Side-chain swaps in a minibinder against a Bacteroides DUF4230 domain-containing protein

Target, the DUF4230 domain-containing protein: MKTILSIVLTACVLFGCNNPTTSLTPQEKAFAGKYYAIKSDTIGIKQIYGTIESYTDYKIDRSAYSSAMLKLFFSTESIGTIILEYEIMYNSDWKIQNDTLFERLIPDSYKMSLKEINQQGILADKISEQMEPFAEMFSAQLKEELLKQDAVKIVELTPEKIVVELDGVNETIKKVK

Starting binder, 63 residues: MSSSSSSGIMGLFRILRRIRRAAEALDRGEEPRSSPSIAARVATLRAMYRWFRRYLDGDDDDD

Backbone model:
């Protein structure tokens, strides 16, 4: 009796029984993994251009880790293009129900920081100092949008990609692992 | 609308797209249909650009 019960408990632990309430569906198992995308866009104002290069790891424990590099390109007449590189990192939880991906930001995990400026010395220091209040506002605004619990319709899922519908437009995101 | 937006990789892309659309509407002289928070992001980016113009190029009149 005791030996049989002990074996059962050990097997559940050893085989990584997810909490029974968090077991992944076949669709969720097929979705889980690492995703990568890069998007460049004019941010819709003169001489400002931006790119987001993003990576997300959707893990089998229903957690996710996201890392993104936001580059802002400011065109100037005197010294050419100023490039500000911001790193954005956060954790979230996720699930899929009825072909719909839900993802929720873990608020205290969100960070955005200046990673690099394509300038040197005193000029880089001045830009960094002057841009800090703007970056803090922009970061808070991004965090606010990410905090909304969200849903994305899955259009197609293969081992190599996911296709989702965002605002009536299909987006293809590469699965890298 | 704000009925649903994703966080993670999809959410950032959606937010960037909404910022672009709002800024383009303003440049055409149209009222943007975006939320006030998206309009605030456009204003923040424009303030950053104006600072670069003033400090680096000496321009106070170019918007």
């Amino acid at each position: 009796m005791k030996t049989i019960l002990s074996i059962v408990l050990t097997a559940c632990v050893l085989f990584g029984c997810n909490n029974p309430t968090t077991s992944l569906t076949p669709q969720e198992k097929a979705f889980a993994g690492k995703y990568y995308a890069i998007k460049s866009d004019t941010i819709g104002i003169k001489q400002i251009y931006g790119t987001i290069e993003s990576y997300t790891d959707y893990k089998i424990d229903r957690s996710a880790y996201s890392s993104a590099m936001l580059k802002l390109f400011f065109s100037t007449e005197s010294i050419g293009t100023i490039i500000l590189e911001y790193e954005i990192m956060y954790n979230s939880d996720w699930k899929i129900q009825n072909d719909t991906l839900f993802e929720r930001l873990i608020p205290d995990s969100y960070k955005m920081s200046l990673k690099e400026i394509n300038q040197q010395g005193i000029l880089a220091d001045k830009i960094s100092e002057q841009m800090e209040p703007f970056a803090e506002m922009f970061s808070a605004q991004l965090k606010e949008e990410l905090l909304k619990q969200d849903a994305v319709k899955i259009v197609e899922l293969t081992p190599e990609k996911i296709v989702v519908e965002l605002d009536g437009v299909n987006e293809t995101i590469k699965k890298v692992k | 609308m704000s009925s649903s937006s994703s966080s993670g990789i999809m959410g950032l892309f959606r937010i960037l797209r909404r910022i672009r659309r709002a800024a383009e509407a303003l440049d055409r002289g149209e009222e943007p249909r975006s939320s006030p928070s998206i309009a605030a992001r456009v204003a923040t980016l424009r303030a950053m650009y104006r600072w670069f113009r003033r400090y680096l190029d000496g321009d106070d009149d170019d918007d």

The binder lays two helices on the target. Helix 1 rests against strand residues that include target A37, I52 and I173, and reaches the acidic D41, D167 and E171. Helix 2 covers a largely nonpolar surface around target F74, I82, M131 and F138.

All structures and binding effects described here are computed, not measured in a laboratory. Each variant is compared with the running best, initially the starting binder.

1. What does I9V do at the start of helix 1? Prediction: Affinity is expected to stay about the same. Isoleucine packs against target Y36, A37, S54 and I173, while the shorter valine only grazes target S54, T56 and nearby residues. The contacts do not explain why this looser fit is tolerated.

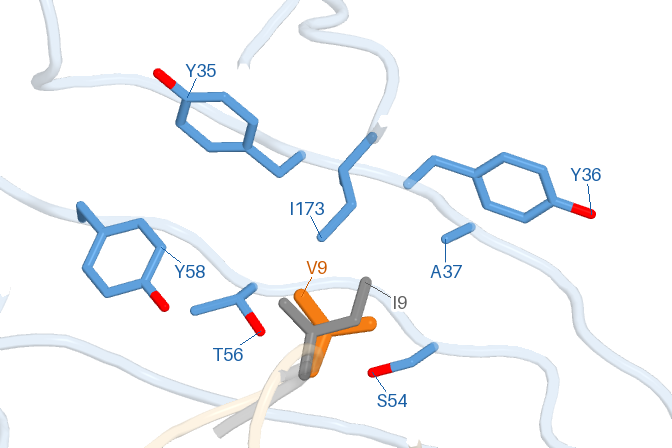
I9V, with the old side chain in gray, the new one in orange, and target residues including Y36, A37, S54 and I173 in blue. Here and below, any dashes link polar atoms that lie close in one sampled model; the text follows the consensus of the predictions, so the two can differ.

2. How does R17N in helix 1 fare? Prediction: Modelled affinity holds level. Arginine forms a salt bridge with target E171 but sits near the positive target K39. Neutral asparagine hydrogen-bonds to both, so relief from repulsion may offset the lost ion pair.

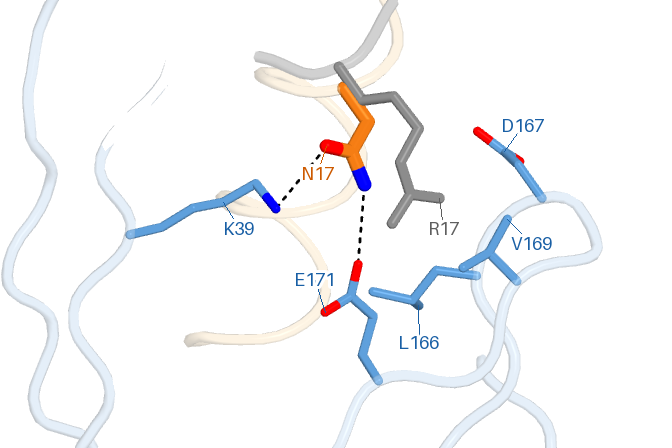
R17N beside target K39, L166 and E171.

3. What follows from R20Y in helix 1? Prediction: The swap is predicted to be harmless, with no gain. Tyrosine gives up the salt bridge to target D41, but still lies against that residue and hydrogen-bonds to the backbone of target G50, perhaps an even trade.

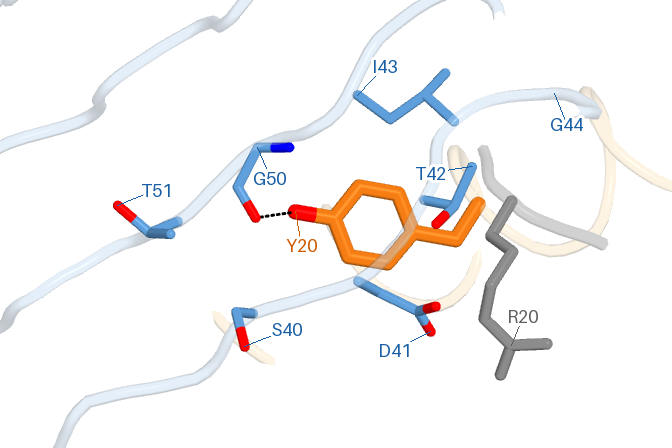
R20Y with target D41, T42 and G50.

4. Does R21T in helix 1 matter? Prediction: Computed affinity is essentially unchanged. Arginine only brushes target D167 and V169, and threonine makes no lasting contact, so there was probably little to lose.

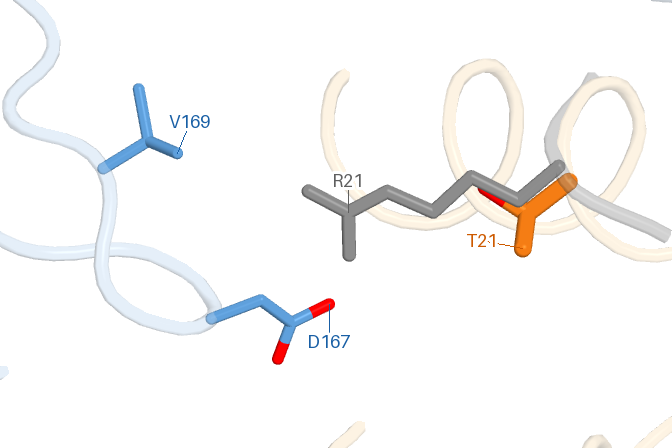
R21T near target D167 and V169.

5. What happens when D27N removes a charge from helix 1? Prediction: The variant matches the running best in silico. Aspartate skims the target loop at G44 and I45. Asparagine adds a hydrogen bond to the backbone of target G44, but binder Y49 loses its bond to target Q47, and these changes may cancel.

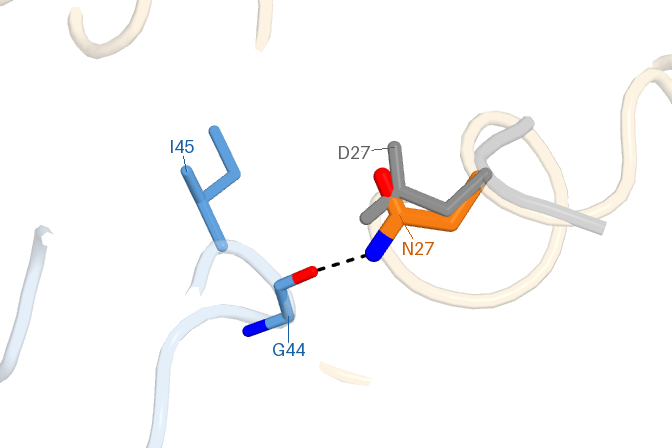
D27N by target G44 and I45.

6. And D27S, at the same position? Prediction: Expected affinity hardly moves. The small serine has no stable contact with the target, suggesting that the light touch on target G44 and I45 contributes little.

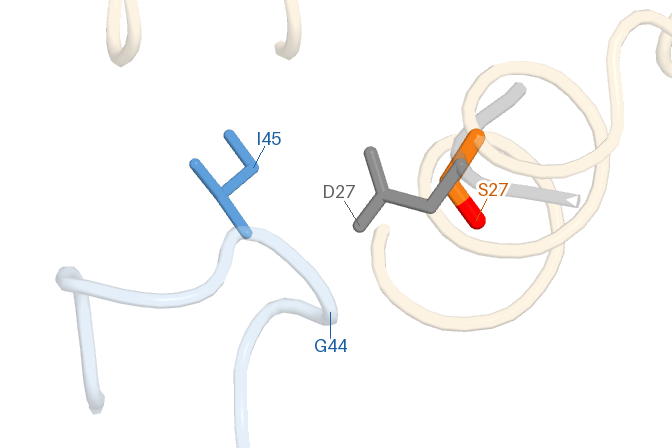
D27S by target G44 and I45.

7. What is the effect of R18M in helix 1? Prediction: Predicted affinity decreases. The salt bridge to target D167 disappears, and methionine scarcely reaches target E145. Binder I9 also loses its packing against target Y36 and S54, as does binder L12 against target L146. The cost may lie in this wider loosening of helix 1.

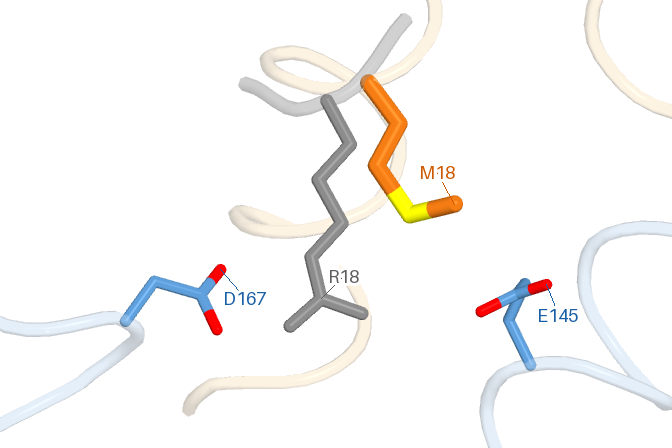
R18M with target E145 and D167.

8. How does R46I in helix 2 compare? Prediction: By the model, it is about as likely to bind as the running best. Both side chains rest against target I45, a nonpolar contact that apparently has no need of arginine's charge.

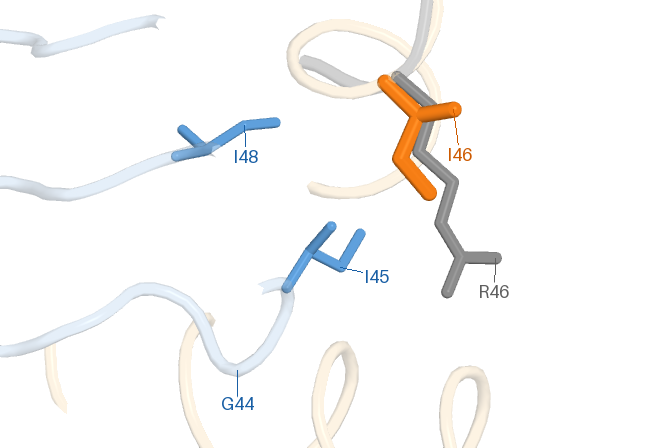
R46I near target G44, I45 and I48.

9. What comes of F52N in helix 2? Prediction: The variant is far less likely to bind, by the model. Phenylalanine sits among target F74, I82, I127 and M131. With asparagine, the binder cannot be placed reliably, so its contacts are unknown. A small polar amide is presumably a poor substitute for a ring in this greasy pocket.

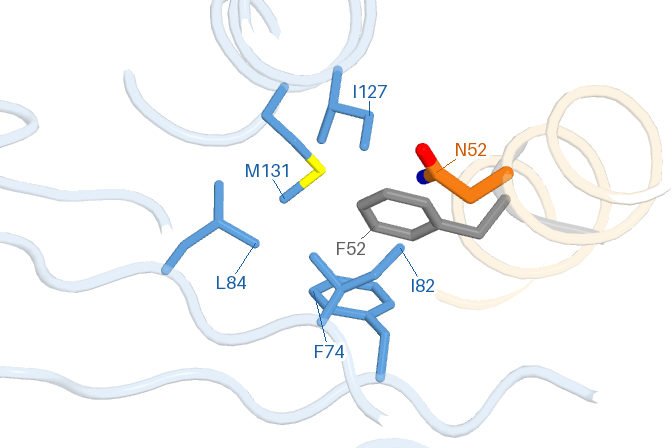
F52N among target F74, I82, I127 and M131.

10. What does M10P do in the first turn of helix 1? Prediction: Predicted affinity increases, and this variant becomes the running best. Proline keeps methionine's contacts with target V164, L166 and I173 and exchanges target I162 for V152, while binder I9 gains packing against target Y35 and Y55. Proline often suits a helix's first turn, where no backbone NH is needed for helical bonding, and its rigid ring may steady this end against the nonpolar patch.

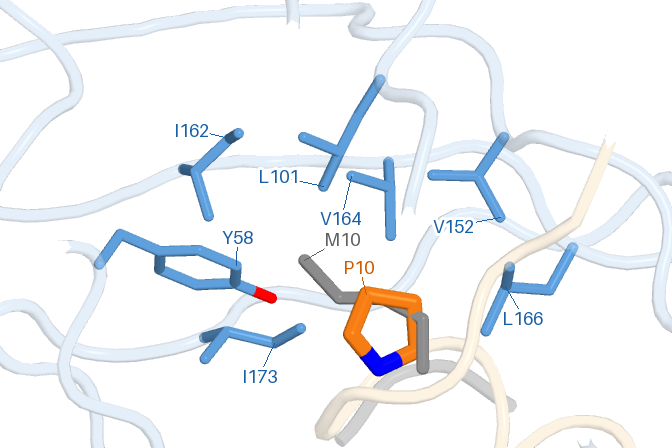
M10P with target V152, I162, V164, L166 and I173.

11. With M10P carried forward, how does A47I in helix 2 fare? Prediction: It underperforms in silico. Either residue contacts target F134, but with isoleucine, binder A40 and R41 lose contacts with target Q141, and binder W51 parts from target K126. The bulkier, branched side chain may nudge the helix out of its seat.

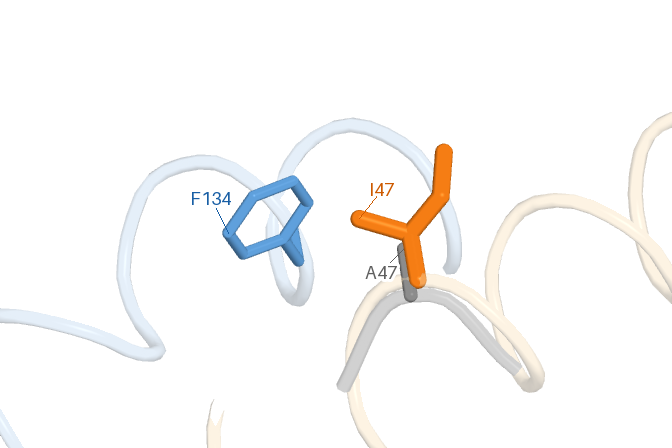
A47I beside target F134.

12. What results from F13W in helix 1? Prediction: The swap is expected to reduce affinity. Tryptophan keeps target A37, K39 and I52 and trades target I38 for E171. Binder S7 and G8 also lose their backbone hydrogen bonds to target Y90 and E103, which suggests that accommodating the larger ring disturbs the preceding loop.

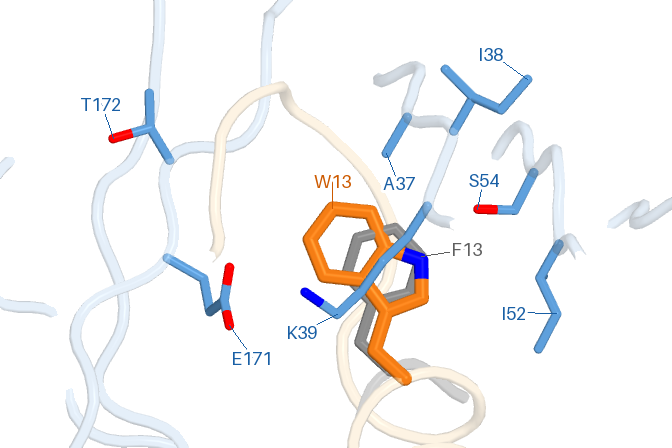
F13W with target A37, I38, K39, I52 and E171.

13. What about G8N, in the loop just before helix 1? Prediction: Predicted affinity decreases sharply. Glycine's backbone hydrogen-bonds to target E103, whereas asparagine bonds to and leans on target T56. Binder S7 loses its hold on target Y90, and binder I9 on target Y35. The loop probably depends on glycine's small size or backbone freedom to fit here.

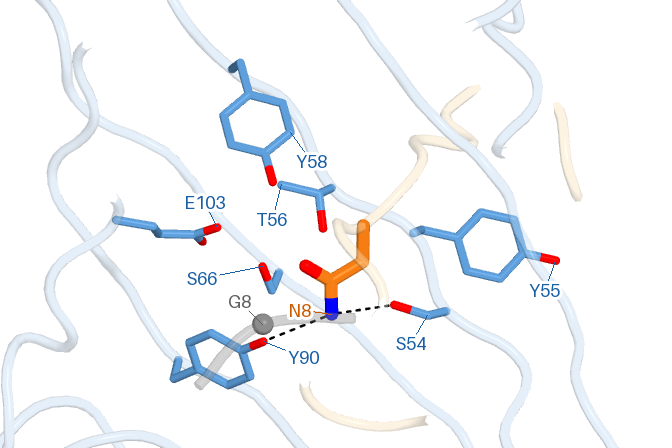
G8N, with the old binder laid onto the new pose, near target T56, Y90 and E103.

14. How does R20A in helix 1 turn out? Prediction: It outperforms in silico and joins M10P in the running best. Alanine still touches target D41, without the salt bridge or the contact with target T42. Binder L16 gains packing against target S40, and binder S7 a backbone hydrogen bond with target E103. Tyrosine earlier removed the same salt bridge without benefit, so alanine's small size or preference for helices is the likelier cause.

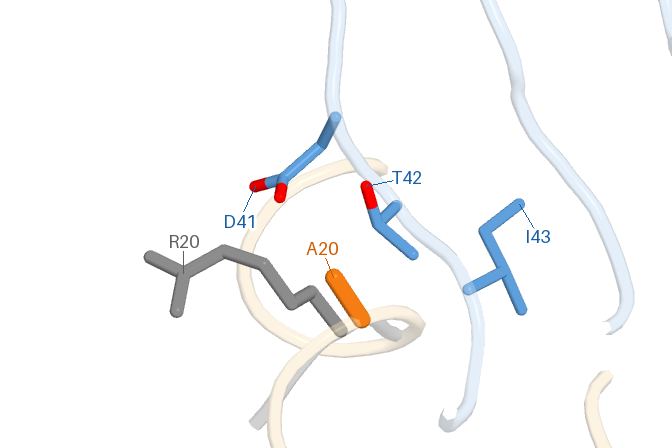
R20A beside target D41, T42 and I43.

15. Does S5A in the binder's opening loop change anything? Prediction: Modelled affinity stays much the same, and serine is retained. Alanine keeps the backbone-to-backbone bond with target E103 and picks up target Q149, which may compensate for the missing hydroxyl's bond to the target E103 backbone.

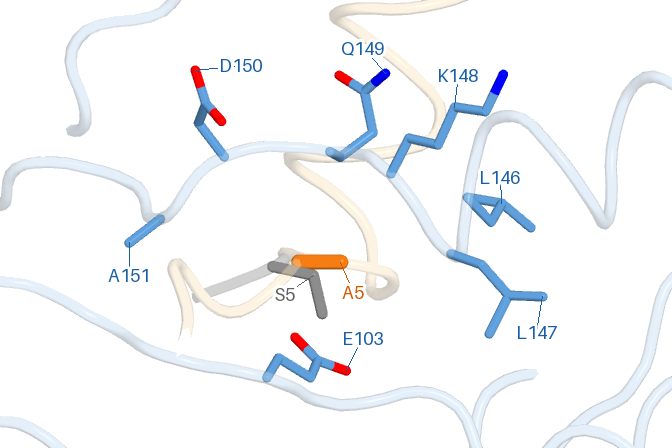
S5A near target E103, Q149 and D150.

16. What does F52S do in helix 2? Prediction: The swap is predicted to be very harmful. The ring was nestled among target F74, I82, L84, I127 and M131, and serine makes only glancing contact with target F74. As with asparagine, a small polar residue likely leaves the hydrophobic pocket unfilled.

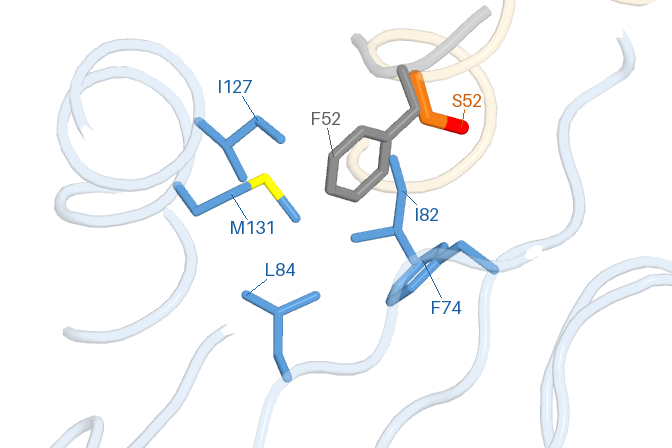
F52S among target F74, I82, L84, I127 and M131.

17. What is the outcome of R41M in helix 2? Prediction: The swap is expected to enhance affinity, and the running best becomes M10P+R20A+R41M. Methionine lies against target F138, Q141, L142 and E145, just as arginine did, so these contacts alone do not explain the gain. An uncharged, flexible chain may be cheaper to bury beside target F138 and L142. Binder R14 also regains a salt bridge with target D167.

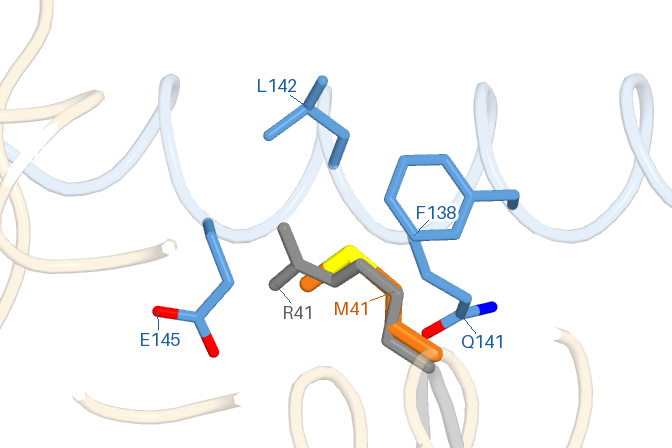
R41M with target F138, Q141, L142 and E145.

18. On this background, how does R18N in helix 1 compare? Prediction: It performs on a par with the running best in silico, and arginine stays. Asparagine loses the salt bridge to target D167 and finds no steady partner. Binder R14, which also pairs with target D167, may make that bridge dispensable.

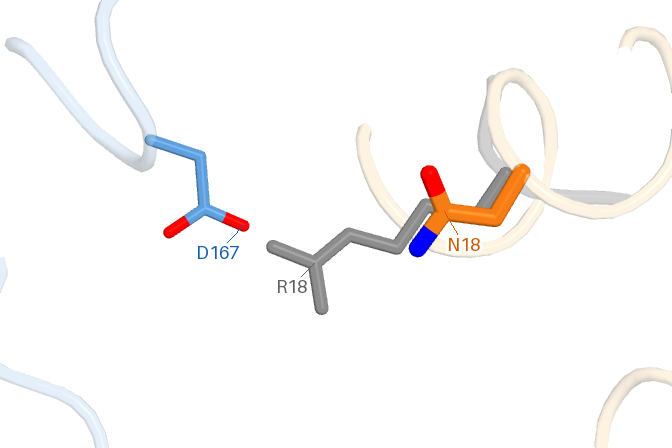
R18N near target D167.

19. And what does R18I do there? Prediction: Computed affinity is about unchanged, and the swap is not kept. Isoleucine likewise leaves target D167 without settling against anything else, while binder L16 and A20 gain contact with target I43. Losing the salt bridge alone therefore seems insufficient to explain the R18M result, although that swap was made in the starting binder.

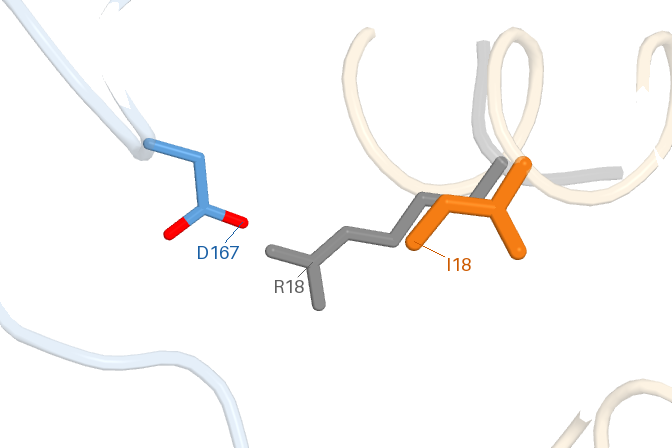
R18I near target D167.

The best design overall is M10P+R20A+R41M, which far outperforms the starting binder in silico and has a confidently predicted interface.

Final sequence: MSSSSSSGIPGLFRILRRIARAAEALDRGEEPRSSPSIAAMVATLRAMYRWFRRYLDGDDDDD

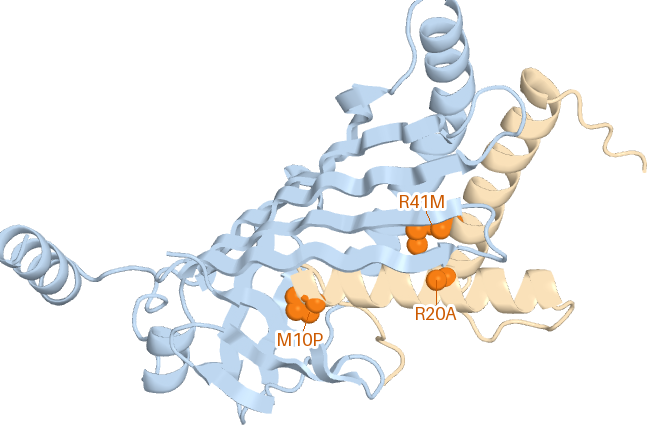
The whole final complex, with the target in pale blue, the binder in pale orange and the side chains changed by M10P+R20A+R41M as orange spheres.

Against this target, the predictions favor a binder anchored by close nonpolar packing along both helices. On helix 2, they favor a large hydrophobic ring at binder position 52, filling the pocket of target F74, I82, L84, I127 and M131, and methionine over arginine at binder position 41, beside target F138 and L142. Binder L45, M48 and W51 extend this face, though they were not varied. Around helix 1, they favor binder G8 in the entry loop, P10 against target V152, L166 and I173, F13 against target A37 and I52, and a small A20 facing target D41.

The predictions disfavor small polar residues at binder position 52 and the added bulk of G8N, F13W and A47I, each of which costs contacts elsewhere. Binder positions 5, 9, 17, 21, 27 and 46 tolerate the swaps tried, and position 18 accepts asparagine or isoleucine in the final design, although methionine there is predicted to harm the starting one. Overall, the predictions favor a filled hydrophobic pocket and an undisturbed entry loop over the preservation of any salt bridge tested.